# Mutations in a nanobody against an Apple domain-containing protein

A glutamate on a strand, with an aspartate and several aromatic side chains nearby, distinguishes this site on the Apple domain-containing protein of Penicillium brevicompactum. The binder was a 124-residue nanobody. All structures and outcomes here were computed, and none came from an assay.

Target sequence, possibly one domain of the protein: MPSIYASVFLATALALSGAQASSECYQSVHNSTMGFFSGAAFSFSYEVQTAADCLNWCGSLEKCQAWLYVGTECDLYRTAPLSVAEIPGFTLGACV

Starting nanobody: QVQLQESGGGLVQTGGSLRLSCKASGRTFILYPFAWSRQAPGKQREFVASIRWDSGSAYYSGSVKGRFTVSRDNAKETVYLQMNDLKPEDSAVYYCAAGRPGYPPDRIDYYAYWGRGTQVTVSS

Predicted complex (target, then binder):
């Protein structure tokens, strides 16, 4: 009994680590949260109507790992944020 | 509320340099994009330069690009405008402004807080 369960658990744990978690982190949405990044956004627009549109834009780009949305501004980042803060009006898509 | 105080203006010869400072007080400095604008007598106030809160992205009007540099020091809560190769047409009152995040940086009507201005005069 433990061998089958342990094998499935190990495969699941490997699937949750490393590159897969990094590539899907843009889907982790944090309301009222600002992220602070080590560098500037590689792309941004002031004409993005919703946070969902910002998320989808990030998801369309292989190099986008995180996004920040406020007002109608969407900023796309190649890296995870270094730190976060609870700030009204910001929406962050990232693993934190 | 953000209060803004410009300094560093003055009289300078053509080809000279000045550095303007804008000290911000009040709300959290790092949340604001900042801009410089200017207004010469008989003219409309015009956008000069802006800097995003992330400190990595700056935007310049075509008339100053390559001569002016905007920067910010978050620890000192201060924005700077380095003005090099000054020309008589740069003579104006220079204003510092703090915007709301999420709006285009060259639209001065989106900036909510304004300083009193500092005079820059460039003599021939």
């Amino acid at each position: 009994m433990p061998s089958i369960y342990a094998s499935v658990f190990l495969a699941t744990a490997l699937a949750l680590s490393g590159a897969q978690a990094s590539s899907e982190c843009y889907q982790s949405v944090h309301n009222s949260t600002m992220g602070f990044f080590s560098g500037a956004a590689f792309s941004f627009s002031y004409e993005v109507q919703t946070a969902a549109d910002c998320l989808n834009w990030c998801g369309s780009l292989e190099k986008c790992q995180a996004w920040l949305y406020v007002g109608t501004e969407c900023d796309l980042y190649r890296t995870a944020p270094l730190s976060v803060a609870e700030i009204p009006g910001f929406t962050l898509g990232a693993c934190v | 509320q953000v209060q803004l105080q410009e300094s560093g203006g003055g009289l300078v010869q053509t080809g000279g340099s000045l550095r303007l400072s804008c000290k911000a007080s009040g709300r959290t400095f790092i949340l604001y994009p900042f801009a410089w604008s200017r207004q010469a007598p008989g003219k409309q106030r015009e956008f000069v330069a802006s800097i995003r809160w992330d400190s990595g992205s700056a935007y310049y009007s075509g008339s100053v690009k390559g001569r002016f540099t905007v920067s910010r020091d978050n620890a000192k809560e201060t924005v700077y405008l380095q003005m090099n190769d000054l020309k008589p047409e740069d003579s104006a009152v220079y204003y510092c402004a703090a915007g709301r995040p999420g709006y285009p940086p060259d639209r001065i009507d989106y900036y909510a807080y304004w300083g009193r201005g500092t005079q820059v005069t460039v003599s021939s």

Residues are numbered sequentially along each chain, not by an antibody scheme. In the starting model, the binder's CDR1 lay against target Phe36, Ile87 and Phe90. CDR2 reached the acidic pair, target Glu73 and Asp75, and CDR3 ran past target Val70, Glu73 and Tyr46. Each mutant was made from the running best and compared with it, and all mutations were in the binder.

## Mutant 1

Changing arginine 52 to glutamine in CDR2 was predicted to be harmful. The arginine had formed salt bridges with target Glu73 and Asp75 and a hydrogen bond to target Tyr46, whereas the mutant could not be placed reliably. Glutamine can donate hydrogen bonds but is shorter and uncharged, so it probably could not satisfy the acidic pair. The starting design remained the running best.

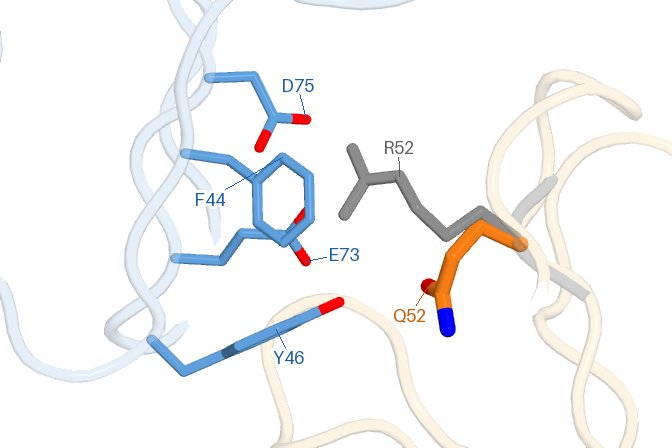
Arginine 52 to glutamine, overlaid on the earlier pose near target Tyr46, Glu73 and Asp75, with the old side chain gray, the new one orange and target residues blue. The close-ups each come from a single predicted structure, whose polar contacts are dashed; the discussion ignores those that don't recur across predictions.

## Mutant 2

With tryptophan 53 changed to phenylalanine in CDR2, predicted affinity rose. The tryptophan had rested against target Met34, Val70, Glu73 and Phe90, and phenylalanine retained all but Val70. The smaller ring may have fitted this largely nonpolar patch more easily, although the contacts alone did not explain the gain. This mutant became the running best.

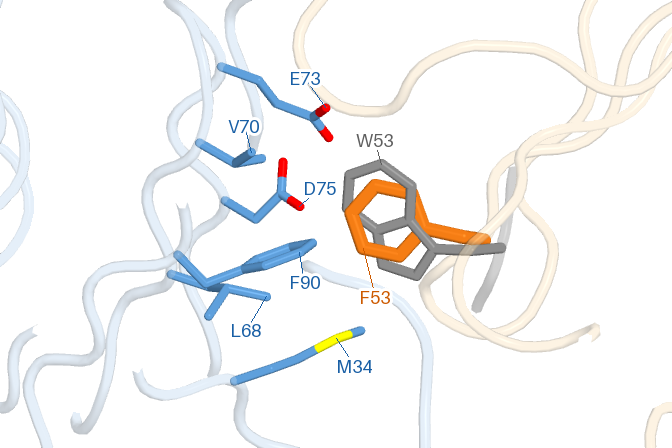
Tryptophan 53 to phenylalanine, with target Met34, Val70, Glu73 and Phe90.

## Mutant 3

Mutation of glycine 102 to leucine in CDR3 caused a large fall in predicted affinity. The glycine backbone had hydrogen-bonded to target Glu73, but no dependable complex emerged with leucine. Lacking a side chain, glycine can approach a surface closely and adopt backbone angles unfavorable to other residues, and either property may have mattered. Glycine was retained.

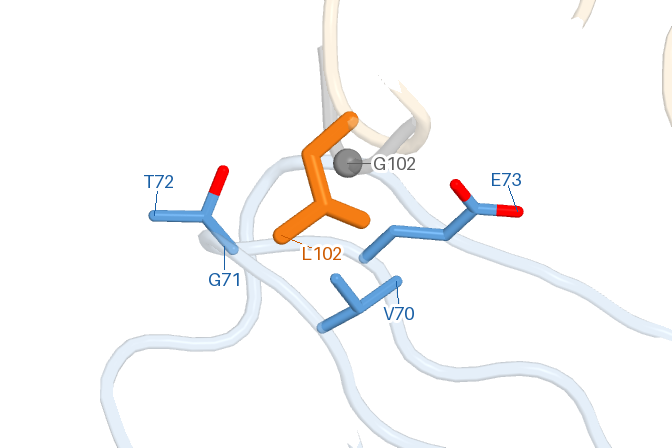
Glycine 102 to leucine, overlaid on the earlier pose beside target Val70, Gly71, Thr72 and Glu73.

## Mutant 4

Together, leucine 31 to isoleucine in CDR1 and alanine 112 to glutamine in CDR3 were predicted to be helpful. Leu31 had touched target Met34 and Ile87, and isoleucine added target Phe90. Position 112 made no lasting contact in either form. Branching nearer the backbone may have suited the hydrophobic patch, but the mutations were not tested separately. Both were carried forward.

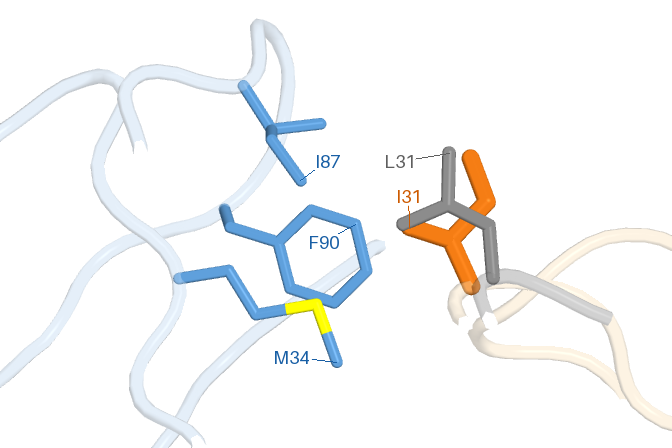
Leucine 31 to isoleucine, with target Met34, Ile87 and Phe90.

## Mutant 5

This mutant combined isoleucine 31 to leucine, phenylalanine 53 to leucine, tyrosine 59 to tryptophan and glycine 102 to valine, and predicted affinity fell steeply. Its placement on the target was uncertain. Previously, Ile31 and Phe53 had shared target Met34 and Phe90, Tyr59 in CDR2 had leaned on target Phe44, and Gly102 had bonded to target Glu73. Given mutant 3, losing the glycine could have been enough, leaving the other mutations unjudged. None was kept.

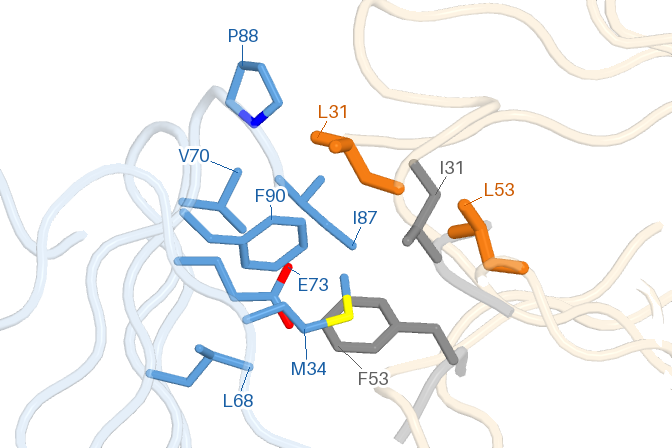
Isoleucine 31 to leucine and phenylalanine 53 to leucine, with target Met34, Leu68, Ile87 and Phe90.

## Mutant 6

Pairing arginine 52 to isoleucine with glycine 102 to alanine was predicted to be very harmful. Both original residues had engaged target Glu73, and Arg52 had also contacted target Phe44, Tyr46 and Asp75. No convincing binding mode remained. Isoleucine cannot form salt bridges, and alanine's methyl group may have crowded the loop, but their shares could not be separated. The pair was discarded.

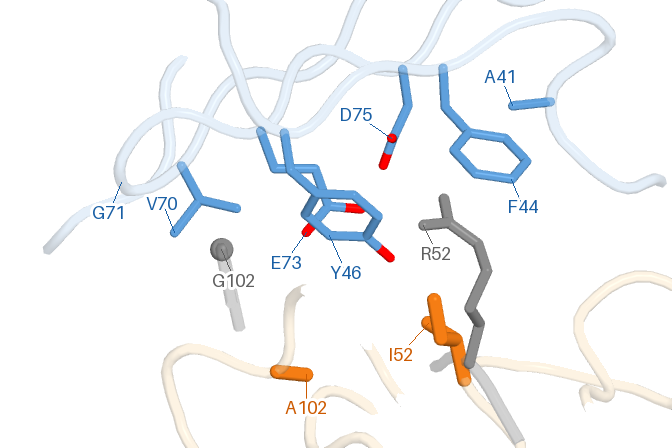
Arginine 52 to isoleucine and glycine 102 to alanine, overlaid on the earlier pose with target Tyr46, Glu73 and Asp75.

## Mutant 7

Predicted affinity fell sharply with tyrosine 59 to proline and glycine 102 to serine. The earlier model had Tyr59 against target Phe44 and Gly102 bonded to target Glu73, while the new one had no trustworthy orientation. Proline removes a backbone hydrogen-bond donor and may have distorted CDR2, and even serine may have been too large at 102. The running best was unchanged.

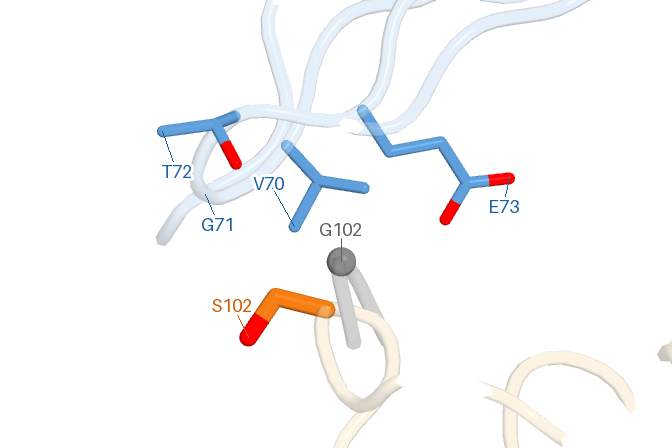
Glycine 102 to serine, overlaid on the earlier pose near target Gly71, Thr72 and Glu73.

## Mutant 8

Two CDR3 mutations, glycine 102 to glutamate and proline 105 to lysine, were jointly predicted to be strongly harmful. Neither the Gly102 bond to target Glu73 nor the stacking of Pro105 against target Tyr46 could be followed in the poorly defined complex. Glutamate would add bulk and negative charge beside an acid, and lysine would remove a rigid ring. Neither was adopted.

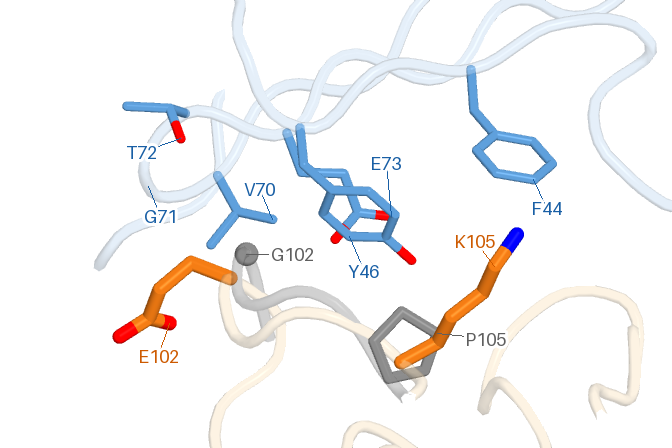
Glycine 102 to glutamate and proline 105 to lysine, overlaid on the earlier pose with target Tyr46 and Glu73.

## Mutant 9

Proline 104 to arginine and arginine 107 to lysine, both in CDR3, gave a large rise in predicted affinity. Arg104 lay against target Tyr46 as the proline had, and position 107 had no persistent contact before or after. Nearby, Gly102 gained a backbone-to-backbone hydrogen bond with target Thr72, while Pro101 lost contact with target Val70 and Phe90. Removing a proline may have let the loop settle against the target backbone, though neither mutation was isolated. Both entered the running best.

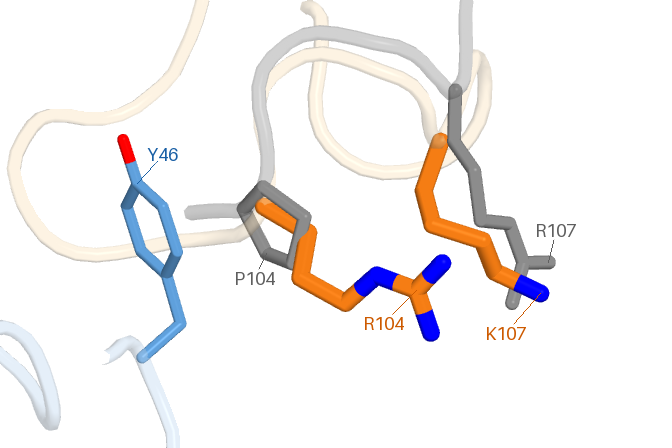
Proline 104 to arginine and arginine 107 to lysine, with target Tyr46.

## Mutant 10

Arginine 52 to histidine was predicted to be severely harmful. Arginine had contacted target Phe44, Tyr46, Glu73 and Asp75, but histidine yielded no credible placement. Like glutamine, histidine is shorter and, at neutral pH, mostly uncharged, which suggested that the acidic pair needed a long, positive side chain. Arginine stayed.

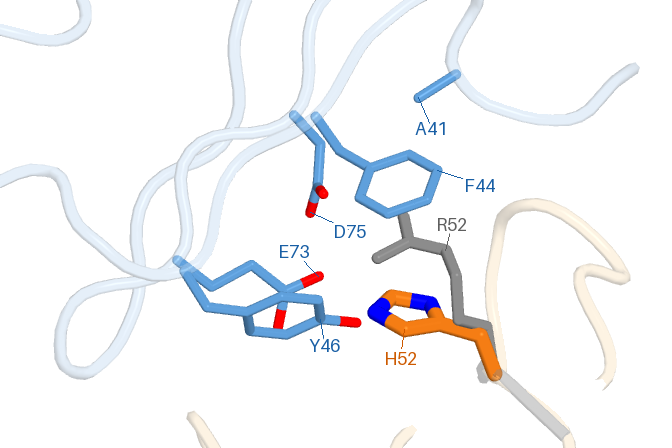
Arginine 52 to histidine, overlaid on the earlier pose with target Phe44, Tyr46, Glu73 and Asp75.

## Mutant 11

Threonine 28 to asparagine in CDR1 and tyrosine 103 to phenylalanine in CDR3 were together predicted to be harmless, with no clear gain. Position 28 only grazed target Ile87 in both forms. The ring at 103 left target Gly71 and brushed target Tyr46 and Glu73, while binder Ile31 gained contact with target Ile87. The tyrosine hydroxyl seemed dispensable, but the mutant did not displace the running best.

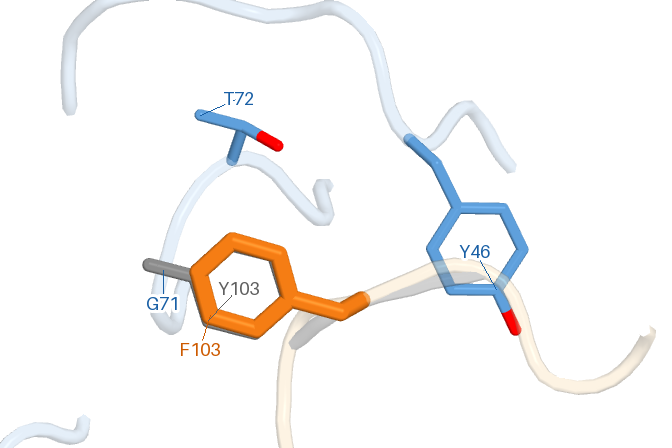
Tyrosine 103 to phenylalanine, with target Tyr46, Gly71 and Thr72.

## Mutant 12

When serine 55 to glycine in CDR2 accompanied tyrosine 103 to phenylalanine, aspartate 106 to threonine and isoleucine 108 to leucine in CDR3, predicted affinity rose. Phe103 sat against target Gly71 as tyrosine had, and the other three positions made no sustained contact before or after. The gains lay elsewhere: Ser57 met target Phe44, Pro101 regained target Phe90, and Arg104 formed a salt bridge with target Glu47. Removing the negative charge at 106 may have freed Arg104 for that pairing, but no single mutation could be credited. All four were carried forward.

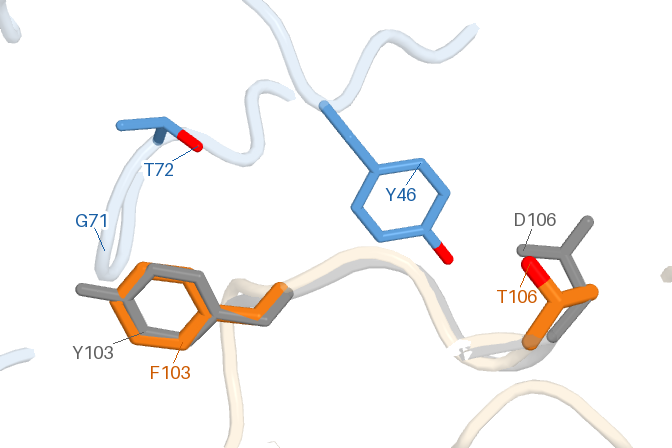
Tyrosine 103 to phenylalanine and aspartate 106 to threonine, with target Tyr46, Gly71 and Thr72.

## Mutant 13

Combining tyrosine 59 to arginine with phenylalanine 103 to tyrosine was predicted to be harmful. Tyr59 had lightly touched target Phe44 and Tyr46, whereas arginine made no stable contact. Either ring at 103 rested on target Gly71. Losing an aromatic neighbor for the two target rings may have mattered, but such small contact changes did not settle the cause. Both mutations were dropped.

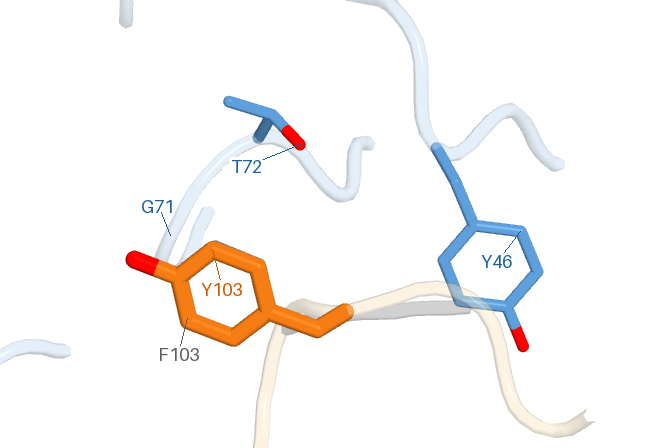
Phenylalanine 103 to tyrosine, with target Tyr46, Gly71 and Thr72.

## Mutant 14

A large fall in predicted affinity followed isoleucine 31 to methionine with glycine 102 to histidine. Ile31 had touched target Phe90, and the Gly102 backbone had bonded to target Thr72 and Glu73. The mutant had no well-defined position on the target. Methionine preserved hydrophobic character, so a ring at the closely held 102 was the likelier cause. Neither change was retained.

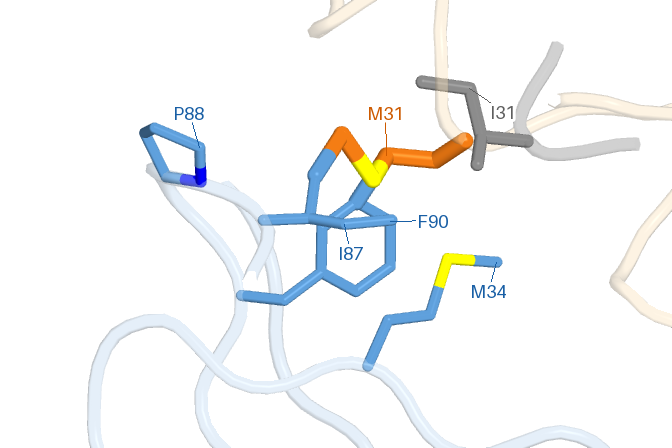
Isoleucine 31 to methionine, with target Met34, Ile87 and Phe90.

## Mutant 15

Isoleucine 31 to arginine, together with proline 101 to alanine in CDR3, was predicted to be highly harmful. Both original residues had pressed against target Phe90, and the mutant could not be positioned with confidence. Arginine would bring charge into a hydrophobic patch, while alanine would shrink the contact and loosen the loop. Either could have been responsible, and the running best stood.

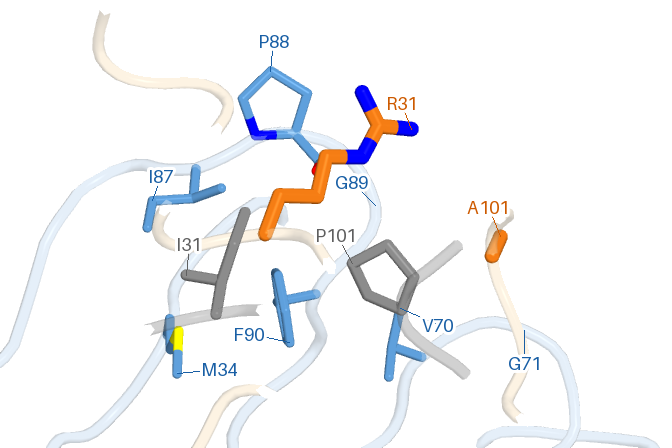
Isoleucine 31 to arginine and proline 101 to alanine, with target Met34, Val70, Ile87 and Phe90.

## Mutant 16

Predicted affinity held about level with isoleucine 31 to leucine and serine 57 to glycine in CDR2. Leucine reached target Met34, Ile87 and Phe90, where isoleucine had touched only Phe90, and glycine gave up the serine's contact with target Phe44. The effects may have cancelled or both been small, so isoleucine had no established advantage over leucine. The mutant was not carried forward.

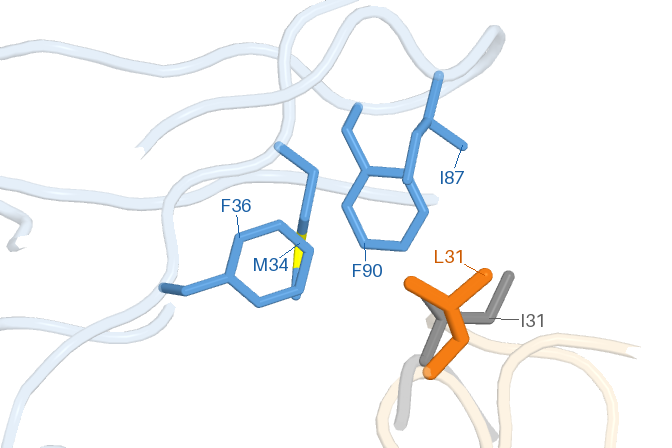
Isoleucine 31 to leucine, with target Met34, Phe36, Ile87 and Phe90.

## The best design and the target's preferences

Mutant 12 was the best overall, with a confidently modelled interface and predicted affinity far above the start. It carried Ile31, Phe53, Gly55, Phe103, Arg104, Thr106, Lys107, Leu108 and Gln112.

Final nanobody: QVQLQESGGGLVQTGGSLRLSCKASGRTFIIYPFAWSRQAPGKQREFVASIRFDGGSAYYSGSVKGRFTVSRDNAKETVYLQMNDLKPEDSAVYYCAAGRPGFRPTKLDYYQYWGRGTQVTVSS

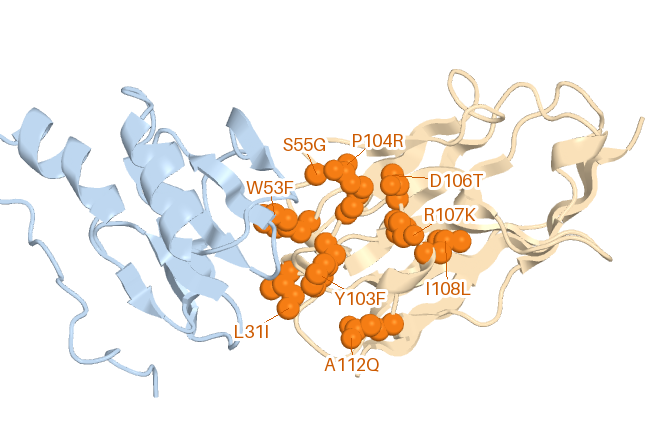
The final complex, with the target pale blue, the binder pale orange and side chains that differ from the start as orange spheres.

The predictions favored two anchors around target Glu73. Binder Arg52 supplied reach and positive charge for Glu73 and Asp75, and binder Gly102 brought its backbone against target Thr72 and Glu73.

Around these, they favored nonpolar side chains: Ile30 on target Phe36, isoleucine or leucine at 31 and Pro101 on target Phe90, and phenylalanine rather than tryptophan at 53 beside target Met34. Binder Phe103 covered target Gly71, and Arg104 and Pro105 flanked target Tyr46, with the arginine also pairing with target Glu47. Binder Asp54 contacted target Ala40 and the Ala41 backbone but, like Ile30, was never varied.

The predictions argued most clearly against replacing Arg52 or adding a side chain at 102, although only leucine was tested alone there. On weaker evidence from combined mutations, they also disfavored charge at 31 and the loss of Pro101 or Tyr59.